# Recognizing a helical surface on a DUF2780 protein

A surface built largely from leucine, methionine, alanine and glycine offers few directional bonds by which a partner can recognize it. A binder must match its nonpolar contours while accommodating the polar and charged groups scattered among them. Such is the site considered here, on a bacterial DUF2780 domain-containing protein. The structures and binding outcomes below are computed predictions that still await experimental testing.

Target sequence: MSSFDIKEKTLDLIELLIKKLGINHQQAMGGAGLILQVAKDKLDGSDFSELAKHISGLDDILAAAPKSGGLMGSLGGLASGLGGGGDKIAMMTKLAGGFSKLDLGTDMIMKFFPVIETYFRKKGDDALDSVLNKITNKFG

Starting minibinder: SLEQQIVDASGVIDSAIVIIDKTRELLPNADGDDAKIGRDILAANLLMRSMGQRKRARLRRELAAQ

Here is the predicted structure of the unmutated complex.
């Protein structure tokens, strides 16, 4: 494979999201940021580190995630009363409310995950594939 | 295991139901951006409930076929 083919076929995560989903840079950064914040919270540190190795500008992406507030805060309050079920409620509220703040349609949550999975799977790393299999078994 | 995947799917369904119910309670008093965000949260979680129910039904059929 020539060096030009590698550059053209090796898009970073944000470029891939923009290209595959037809969204703008802020939407791609914010949506990926929300999903990666959830992954950071749900995965152990070593599993998240495997994902992080393959993401340029990870800190900027995480910082781009929309902040909670208003009605999202009220729904987030349910999590404090529910223990283990509350964690899932907080996650699902954060994703749904955050995508709404980015003016992304409700179906876009489902479209982001396959693009992100494909990005990581194309890296061809066995340790990374193991982390992705764990995620897919929980959500797939 | 298929059993664990069914449990996980049930967790998503149950969480979506809680969010749907509370969002419907809050929406009548929401205005401006909160009303938009609330409608989108509701729509997203209705979708998640439906998808979770379909996944759980599929997993139950696969388990029964073993």
């Amino acid at each position: 494979m020539s060096s030009f083919d590698i550059k053209e076929k090796t898009l970073d995560l944000i470029e891939l999201l923009i290209k595959k989903l037809g969204i703008n840079h802020q939407q791609a950064m914010g949506g990926a940021g929300l999903i990666l914040q959830v992954a950071k919270d749900k995965l152990d540190g070593s599993d998240f580190s495997e994902l992080a190795k393959h993401i340029s500008g990870l800190d900027d992406i995480l910082a781009a995630a929309p902040k909670s507030g208003g009605l999202m805060g009220s729904l987030g309050g349910l999590a404090s009363g529910l223990g283990g079920g509350g964690d899932k409620i907080a996650m699902m509220t954060k994703l749904a409310g955050g995508f709404s703040k980015l003016d992304l349609g409700t179906d876009m949550i489902m479209k982001f995950f396959p693009v992100i999975e494909t990005y990581f799977r194309k890296k061809g790393d066995d340790a990374l594939d193991s982390v992705l299999n764990k995620i897919t078994n929980k959500f797939g | 295991s298929l059993e664990q995947q069914i449990v996980d799917a049930s967790g998503v369904i149950d969480s979506a139901i809680v969010i749907i119910d509370k969002t419907r309670e809050l929406l009548p008093n929401a205005d401006g951006d909160d009303a938009k965000i609330g409608r989108d949260i509701l729509a997203a979680n209705l979708l998640m409930r439906s998808m979770g129910q379909r996944k759980r039904a599929r997993l139950r059929r696969e388990l029964a076929a073993q």

The binder has 66 residues and meets the target through two helices; every target residue discussed has a number above 66. Each trial makes one or two replacements in the parent, the best design up to that point, and is judged against it.

## 1. Ser15→Ala + Arg54→Glu

The predicted effect of Ser15→Ala + Arg54→Glu on binding is favorable. Ser15, in the first helix, lies against target Lys88 and Met92; alanine keeps both and adds Ile89. Position 54, in the second helix, makes no lasting contact in either form. Removing a hydroxyl from nonpolar surroundings may help, but so may the charge reversal. Both replacements enter the parent.

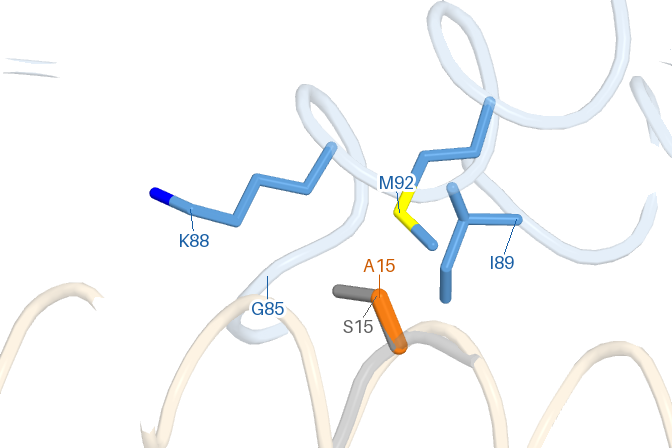
Ser15→Ala beside target Lys88, Ile89 and Met92, with the old side chain gray, the new one orange and target residues blue. Each close-up shows one of several predicted models, with close polar atoms joined by dashes; some don't hold up in repeat predictions, and the text doesn't count them.

## 2. Ile41→Phe + Ala43→His

The Ile41→Phe + Ala43→His variant looks, in the model, like a far worse binder than the parent. In the second helix, Ile41 rests on target Leu75, Ala96 and Gly97, and phenylalanine also reaches Leu71, Met72 and Thr93. His43 hydrogen-bonds to target Thr106, which alanine only grazes. However, the binder shifts, and its Val12 and Ala15 lose target Met92. The parent is kept.

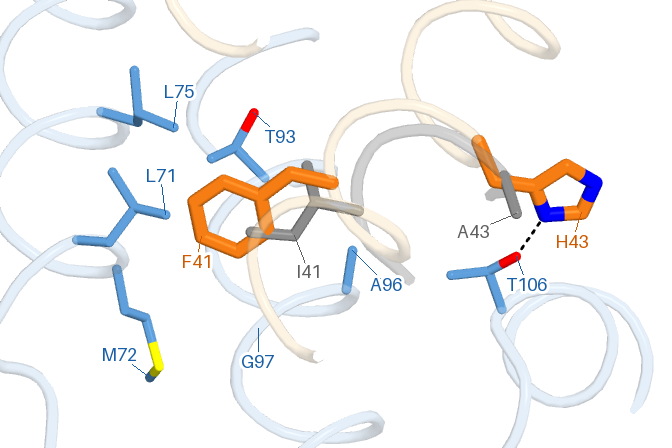
Ile41→Phe + Ala43→His among target Leu71, Met72, Leu75, Thr93 and Thr106.

## 3. Ile41→Phe

For Ile41→Phe alone, the computed verdict is worsened binding. The ring adds target Met72 and Thr93 to the isoleucine's contacts, but again the binder moves and its Val12 and Ala15 leave Met92. Phenylalanine is probably too bulky to fit without displacing the first helix. The larger loss in trial 2 suggests that His43 adds a penalty, at least alongside Phe41. Ile41 stays.

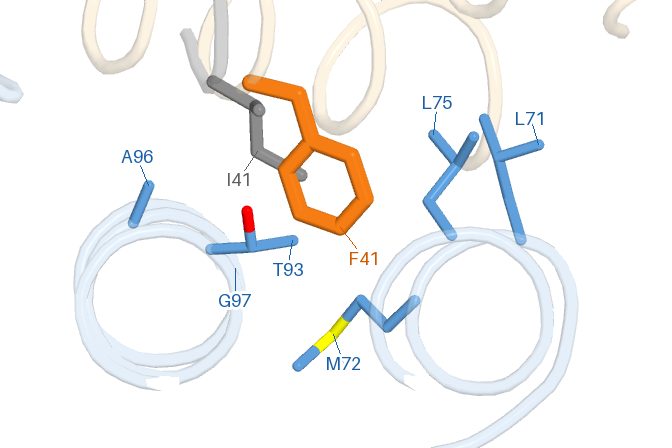
Ile41→Phe facing target Met72, Leu75, Thr93, Ala96 and Gly97.

## 4. Lys22→Glu

Lys22→Glu, in the first helix, is predicted to have a neutral influence on binding. Lysine lies along target Leu75 and Leu78, whereas the shorter glutamate meets only Leu78. The contact presumably uses the methylene groups, with the terminal charge mattering little. The parent retains lysine.

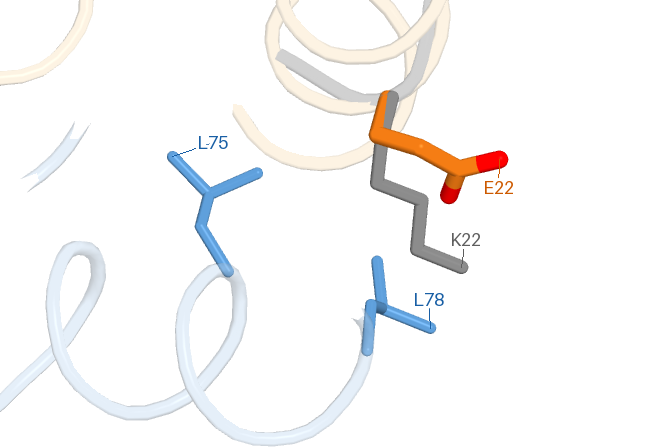
Lys22→Glu next to target Leu75 and Leu78.

## 5. Ile19→Trp + Ile37→Ser

Built from the parent, the Ile19→Trp + Ile37→Ser variant is expected to be the weaker binder. Ile19, in the first helix, contacts target Ile89 and Met92; tryptophan gives up Met92 and spreads to Leu75, Leu78, Ala90 and Thr93. In the second helix, Ser37 loses the isoleucine's contacts with target Met72 and Lys101, and the binder repositions. Either added bulk or lost nonpolar cover could be responsible, and neither replacement is kept.

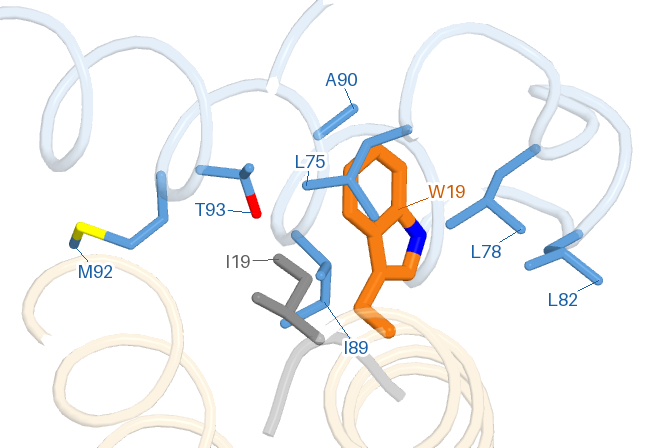
Ile19→Trp among target Leu75, Leu78, Ile89, Met92 and Thr93.

## 6. Ile41→Leu

For the binder carrying Ile41→Leu, modelled association is disfavored relative to the parent. Leucine keeps target Ala96 and Gly97 but trades Leu75 for Thr93, and binder Leu26 also loses Leu75. Since the two side chains are isomers, the position of the branch appears to matter even at constant volume. Isoleucine is retained.

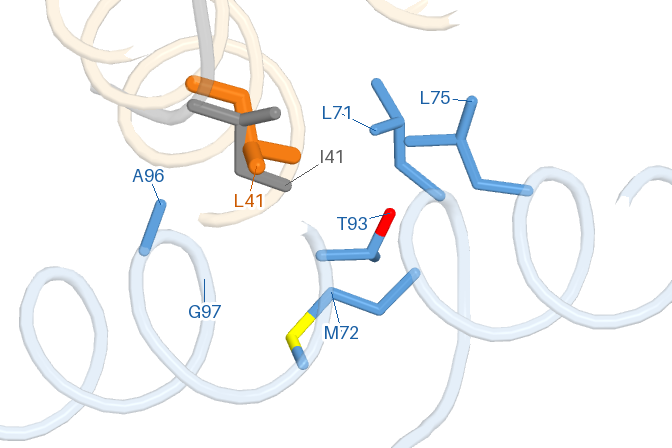
Ile41→Leu with target Leu75, Thr93, Ala96 and Gly97.

## 7. Lys55→Arg

The computed effect of Lys55→Arg on binding is neutral. Lys55, late in the second helix, hydrogen-bonds to the backbone of target Gly140. Arginine bonds instead to the backbone of Asn137 and Lys138 and leans on Phe139 and Gly140. These residues end the target chain, where mobility may limit the value of extra contacts. The parent is unchanged.

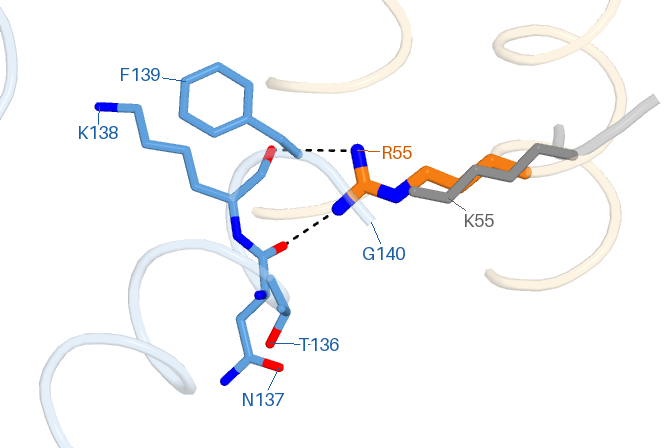
Lys55→Arg near target Asn137, Lys138, Phe139 and Gly140.

## 8. Ala16→His + Ile37→Met

The Ala16→His + Ile37→Met variant looks like a much poorer binder in the prediction and is discarded. In the parent, Ala16 of the first helix just brushes target Met92, and Ile37 meets Met72 and Lys101. The variant cannot be placed reliably on the target, so its contacts cannot explain the loss or assign it to either replacement.

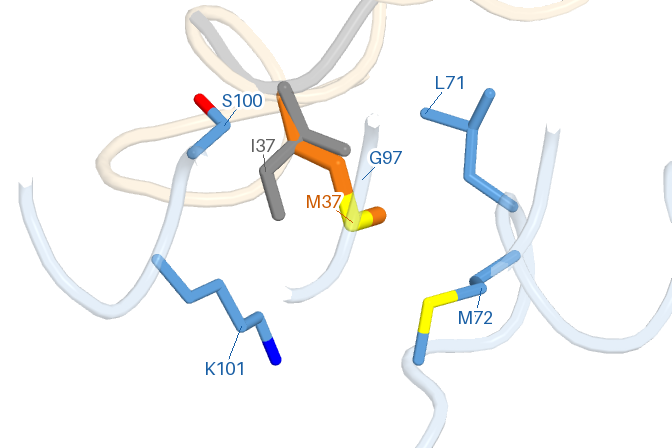
Ile37→Met with target Met72, Ser100 and Lys101.

## 9. Ala15→Ser + Ala30→Leu

With Ala15→Ser + Ala30→Leu, the predicted verdict is worsened binding. Serine keeps the alanine's target neighbors, Lys88, Ile89 and Met92. In the binder's loop, Leu30 loses the faint contact that alanine makes with target Leu71. Binder Val18, Leu26 and Asp34 also lose contacts. The result agrees with trial 1 in suggesting alanine at position 15, although neither trial isolates it. The parent stands.

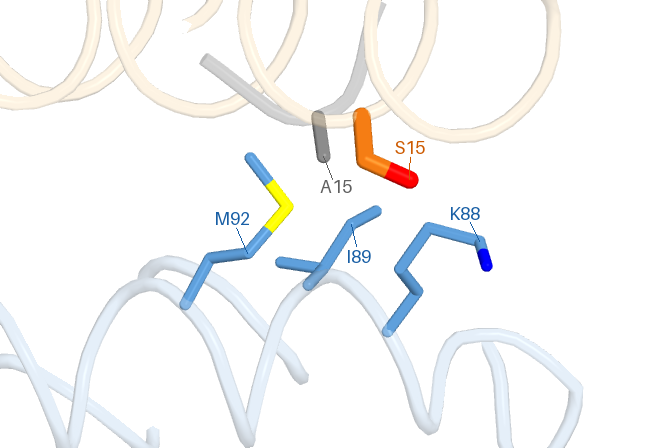
Ala15→Ser against target Lys88, Ile89 and Met92.

## 10. Met51→Arg

Met51→Arg, in the second helix, strongly favors binding in the model. Methionine rests against target Met110, which arginine scarcely reaches, so the local contact does not explain the gain. Elsewhere, binder Val12 leaves target Lys88 and Met92 for Ile89, Ala16 also meets Ile89, and Val18 gains Leu82. The benefit may come from this reseating of the first helix on aliphatic side chains. Arg51 joins the parent.

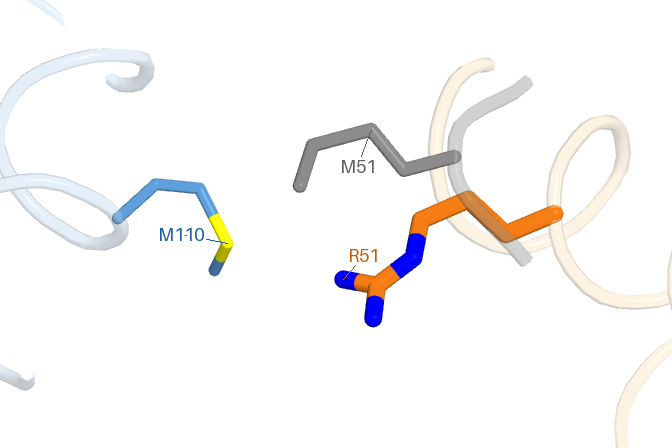
Met51→Arg beside target Met110.

## 11. Thr23→Phe + Ile37→Asp

The Thr23→Phe + Ile37→Asp variant, built from the new parent, is predicted to be much the weaker binder. In the first helix, Phe23 adds target Leu71 to the threonine's contact with Leu75. Asp37 keeps the isoleucine's neighbor, target Lys101, now with a salt bridge, and hydrogen-bonds to Ser100. Meanwhile binder Ile19 loses target Leu78 and Ala79, though it gains Leu82. The polar bonds may not repay the desolvation of a carboxylate, or the ring may disturb nearby packing. Both replacements are dropped.

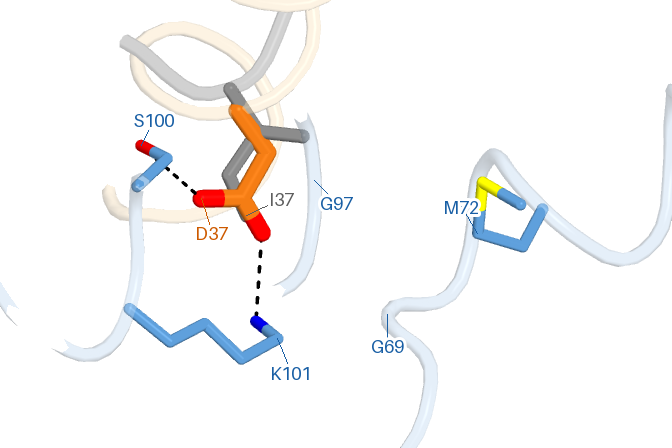
Ile37→Asp near target Met72, Ser100 and Lys101.

## 12. Val18→Ala + Ile41→Phe

For the binder carrying Val18→Ala + Ile41→Phe, computed association is heavily disfavored. Position 18, in the first helix, still touches target Leu82. Phe41 adds Leu71 to the patch that isoleucine now covers: target Met72, Leu75, Thr93, Ala96 and Gly97. These contacts reveal no clear cause, though trial 3 casts suspicion on the ring, and alanine offers less surface than valine. The parent is kept.

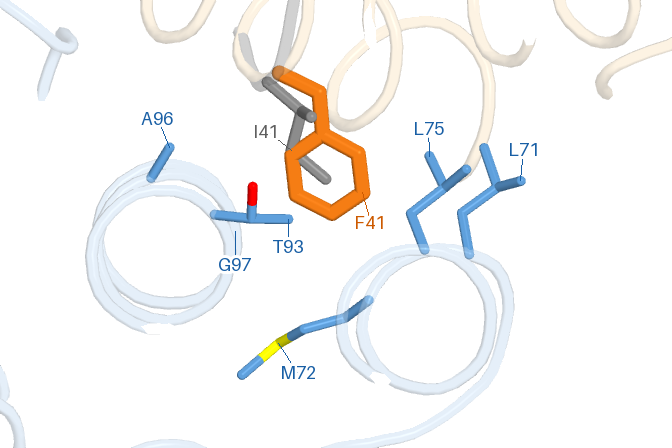
Ile41→Phe among target Leu71, Met72, Leu75, Thr93, Ala96 and Gly97.

## 13. Val7→Ala

The modelled effect of Val7→Ala on binding is neutral. Neither side chain engages the target consistently from this early position in the first helix, which probably explains the indifference. Valine remains.

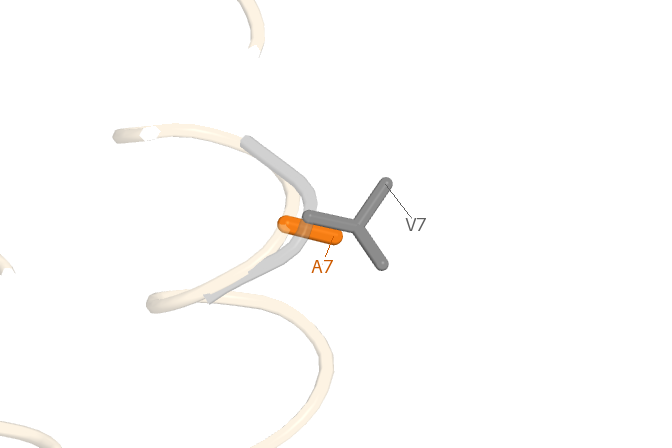
Val7→Ala, with no target residue near enough to be drawn.

## 14. Asp34→Arg + Ile41→Thr

The Asp34→Arg + Ile41→Thr variant looks, by computation, like a worse binder than the parent. Position 34, in the second helix, only skims target Leu71 with either charge. Thr41 retains just target Thr93 from the isoleucine's broad patch. Threonine is also β-branched but is smaller and polar, so lost nonpolar packing is a likely cause, although Arg34 may contribute. Neither is adopted.

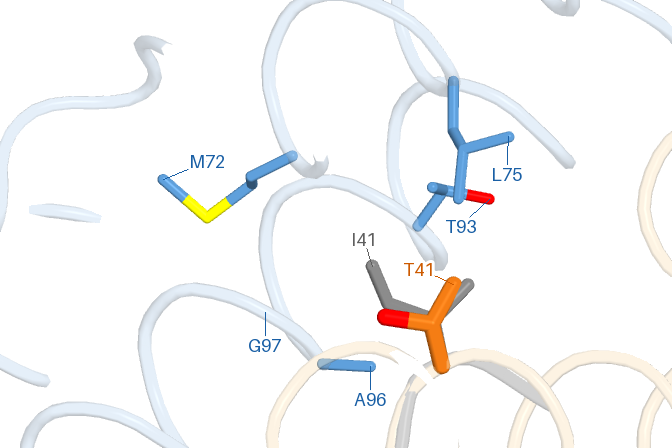
Ile41→Thr facing target Met72, Leu75, Thr93, Ala96 and Gly97.

## 15. Ile41→Leu

For Ile41→Leu in the Arg51 parent, the verdict is a predicted loss of binding. Leucine holds target Thr93 and Ala96 but surrenders Met72, Leu75 and Gly97. The preference for isoleucine thus survives a change of parent, supporting the inference that this patch selects for shape. Ile41 stays.

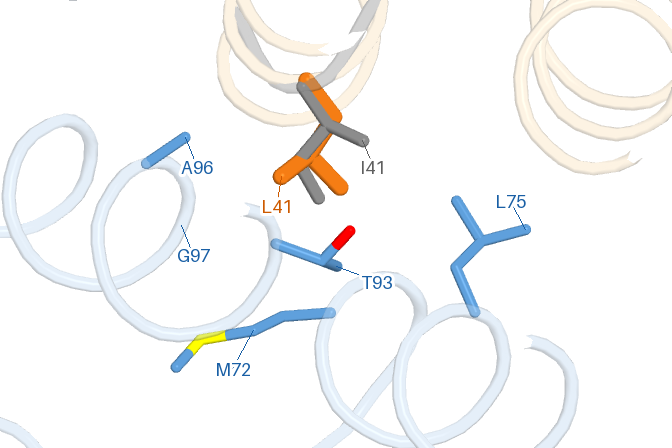
Ile41→Leu beside target Met72, Leu75, Thr93, Ala96 and Gly97.

## 16. Val12→Asp

Val12→Asp, in the first helix, is expected to leave binding about the same. A nonpolar contact with target Ile89 gives way to a salt bridge with Lys88. Binder Lys55 also comes near that like-charged lysine, and binder Ile19 loses Ile89, so gains and costs plausibly cancel. The parent keeps valine.

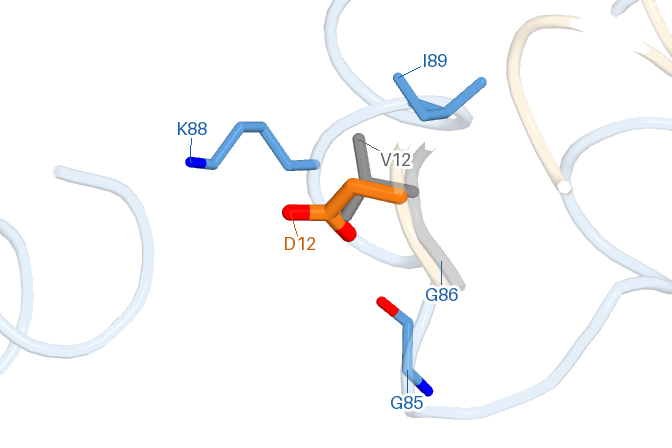
Val12→Asp near target Lys88 and Ile89.

## 17. Ala44→Tyr

Compared with its parent, the Ala44→Tyr variant is modelled as by far the weaker binder. Ala44, in the second helix, sits against target Met92 and Thr106. Tyrosine adds Ala96, but binder Ala16 and Ile19 lose target Ile89, and binder Met48 loses Met92. The long, rigid ring may wedge the surfaces apart. It is not retained.

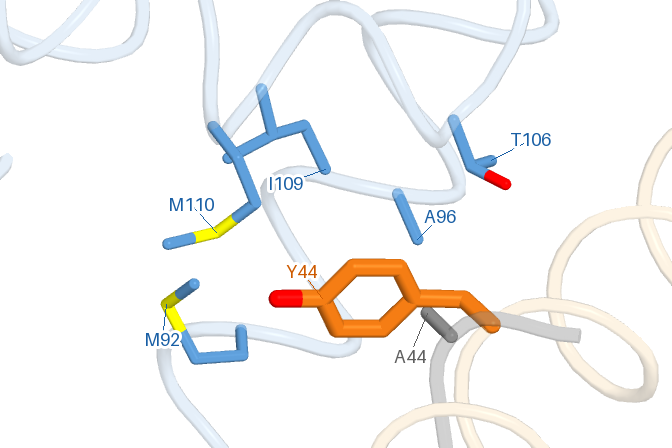
Ala44→Tyr among target Met92, Ala96, Thr106, Ile109 and Met110.

## 18. Ala43→Glu + Ala44→Ile

For the binder carrying Ala43→Glu + Ala44→Ile, predicted association is favored over the parent. Glu43 turns a glancing contact with target Thr106 into a hydrogen bond, while Ile44 keeps Met92 and exchanges Thr106 for Ala96. Binder Leu26 gains target Met72 and Leu75, although Ile41 loses the former and Thr23 the latter. Isoleucine may fill a space too small for tyrosine, and a carboxylate suits the threonine hydroxyl, but their contributions cannot be separated. Both are carried forward.

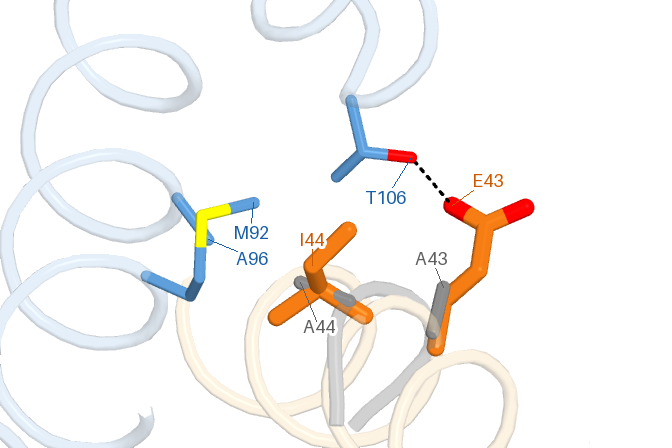
Ala43→Glu + Ala44→Ile with target Met92, Ala96 and Thr106.

## The resulting design

The best design combines Ser15→Ala + Ala43→Glu + Ala44→Ile + Met51→Arg + Arg54→Glu. It is predicted to bind far better than the starting design, and its interface is modelled with confidence.

Final sequence: SLEQQIVDASGVIDAAIVIIDKTRELLPNADGDDAKIGRDILEINLLMRSRGQEKRARLRRELAAQ

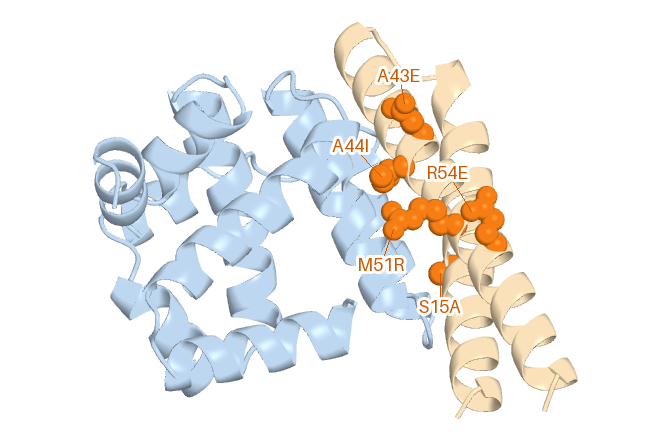
The whole final complex, with the target pale blue, the binder pale orange and side chains that differ from the start as orange spheres.

## What the target asks of a binder

The predictions favor an aliphatic core of moderate size. On the binder's first helix, Val12, Ala15, Ala16, Val18 and Ile19 cover the region around target Leu82 and Ile89, while Lys22, Leu26 and Leu27 extend the interface toward Leu75 and Met72. On the second helix, Ile37, Ile41, Ile44 and Met48 supply the nonpolar face. Position 41 shows the clearest preference, for isoleucine over leucine or phenylalanine. Every variant lacking Ile37 also fares worse, though each carries another replacement.

Polar contacts border this core: binder Lys36 pairs with target Ser100 and Asp103, Asp40 with Ser100, Glu43 with Thr106, and Asn45 with Thr93. Arginine is strongly favored over methionine at binder position 51 despite little direct contact, whereas positions 7, 12, 22 and 55 tolerate the replacements tried.

The predictions argue against aromatic rings at positions 41 and 44 and, less certainly because the replacements come in pairs, against bulk at 16, 19 and 23 or small polar residues at 37 and 41. They favor side chains that let both helices sit well together over those that merely add local contacts.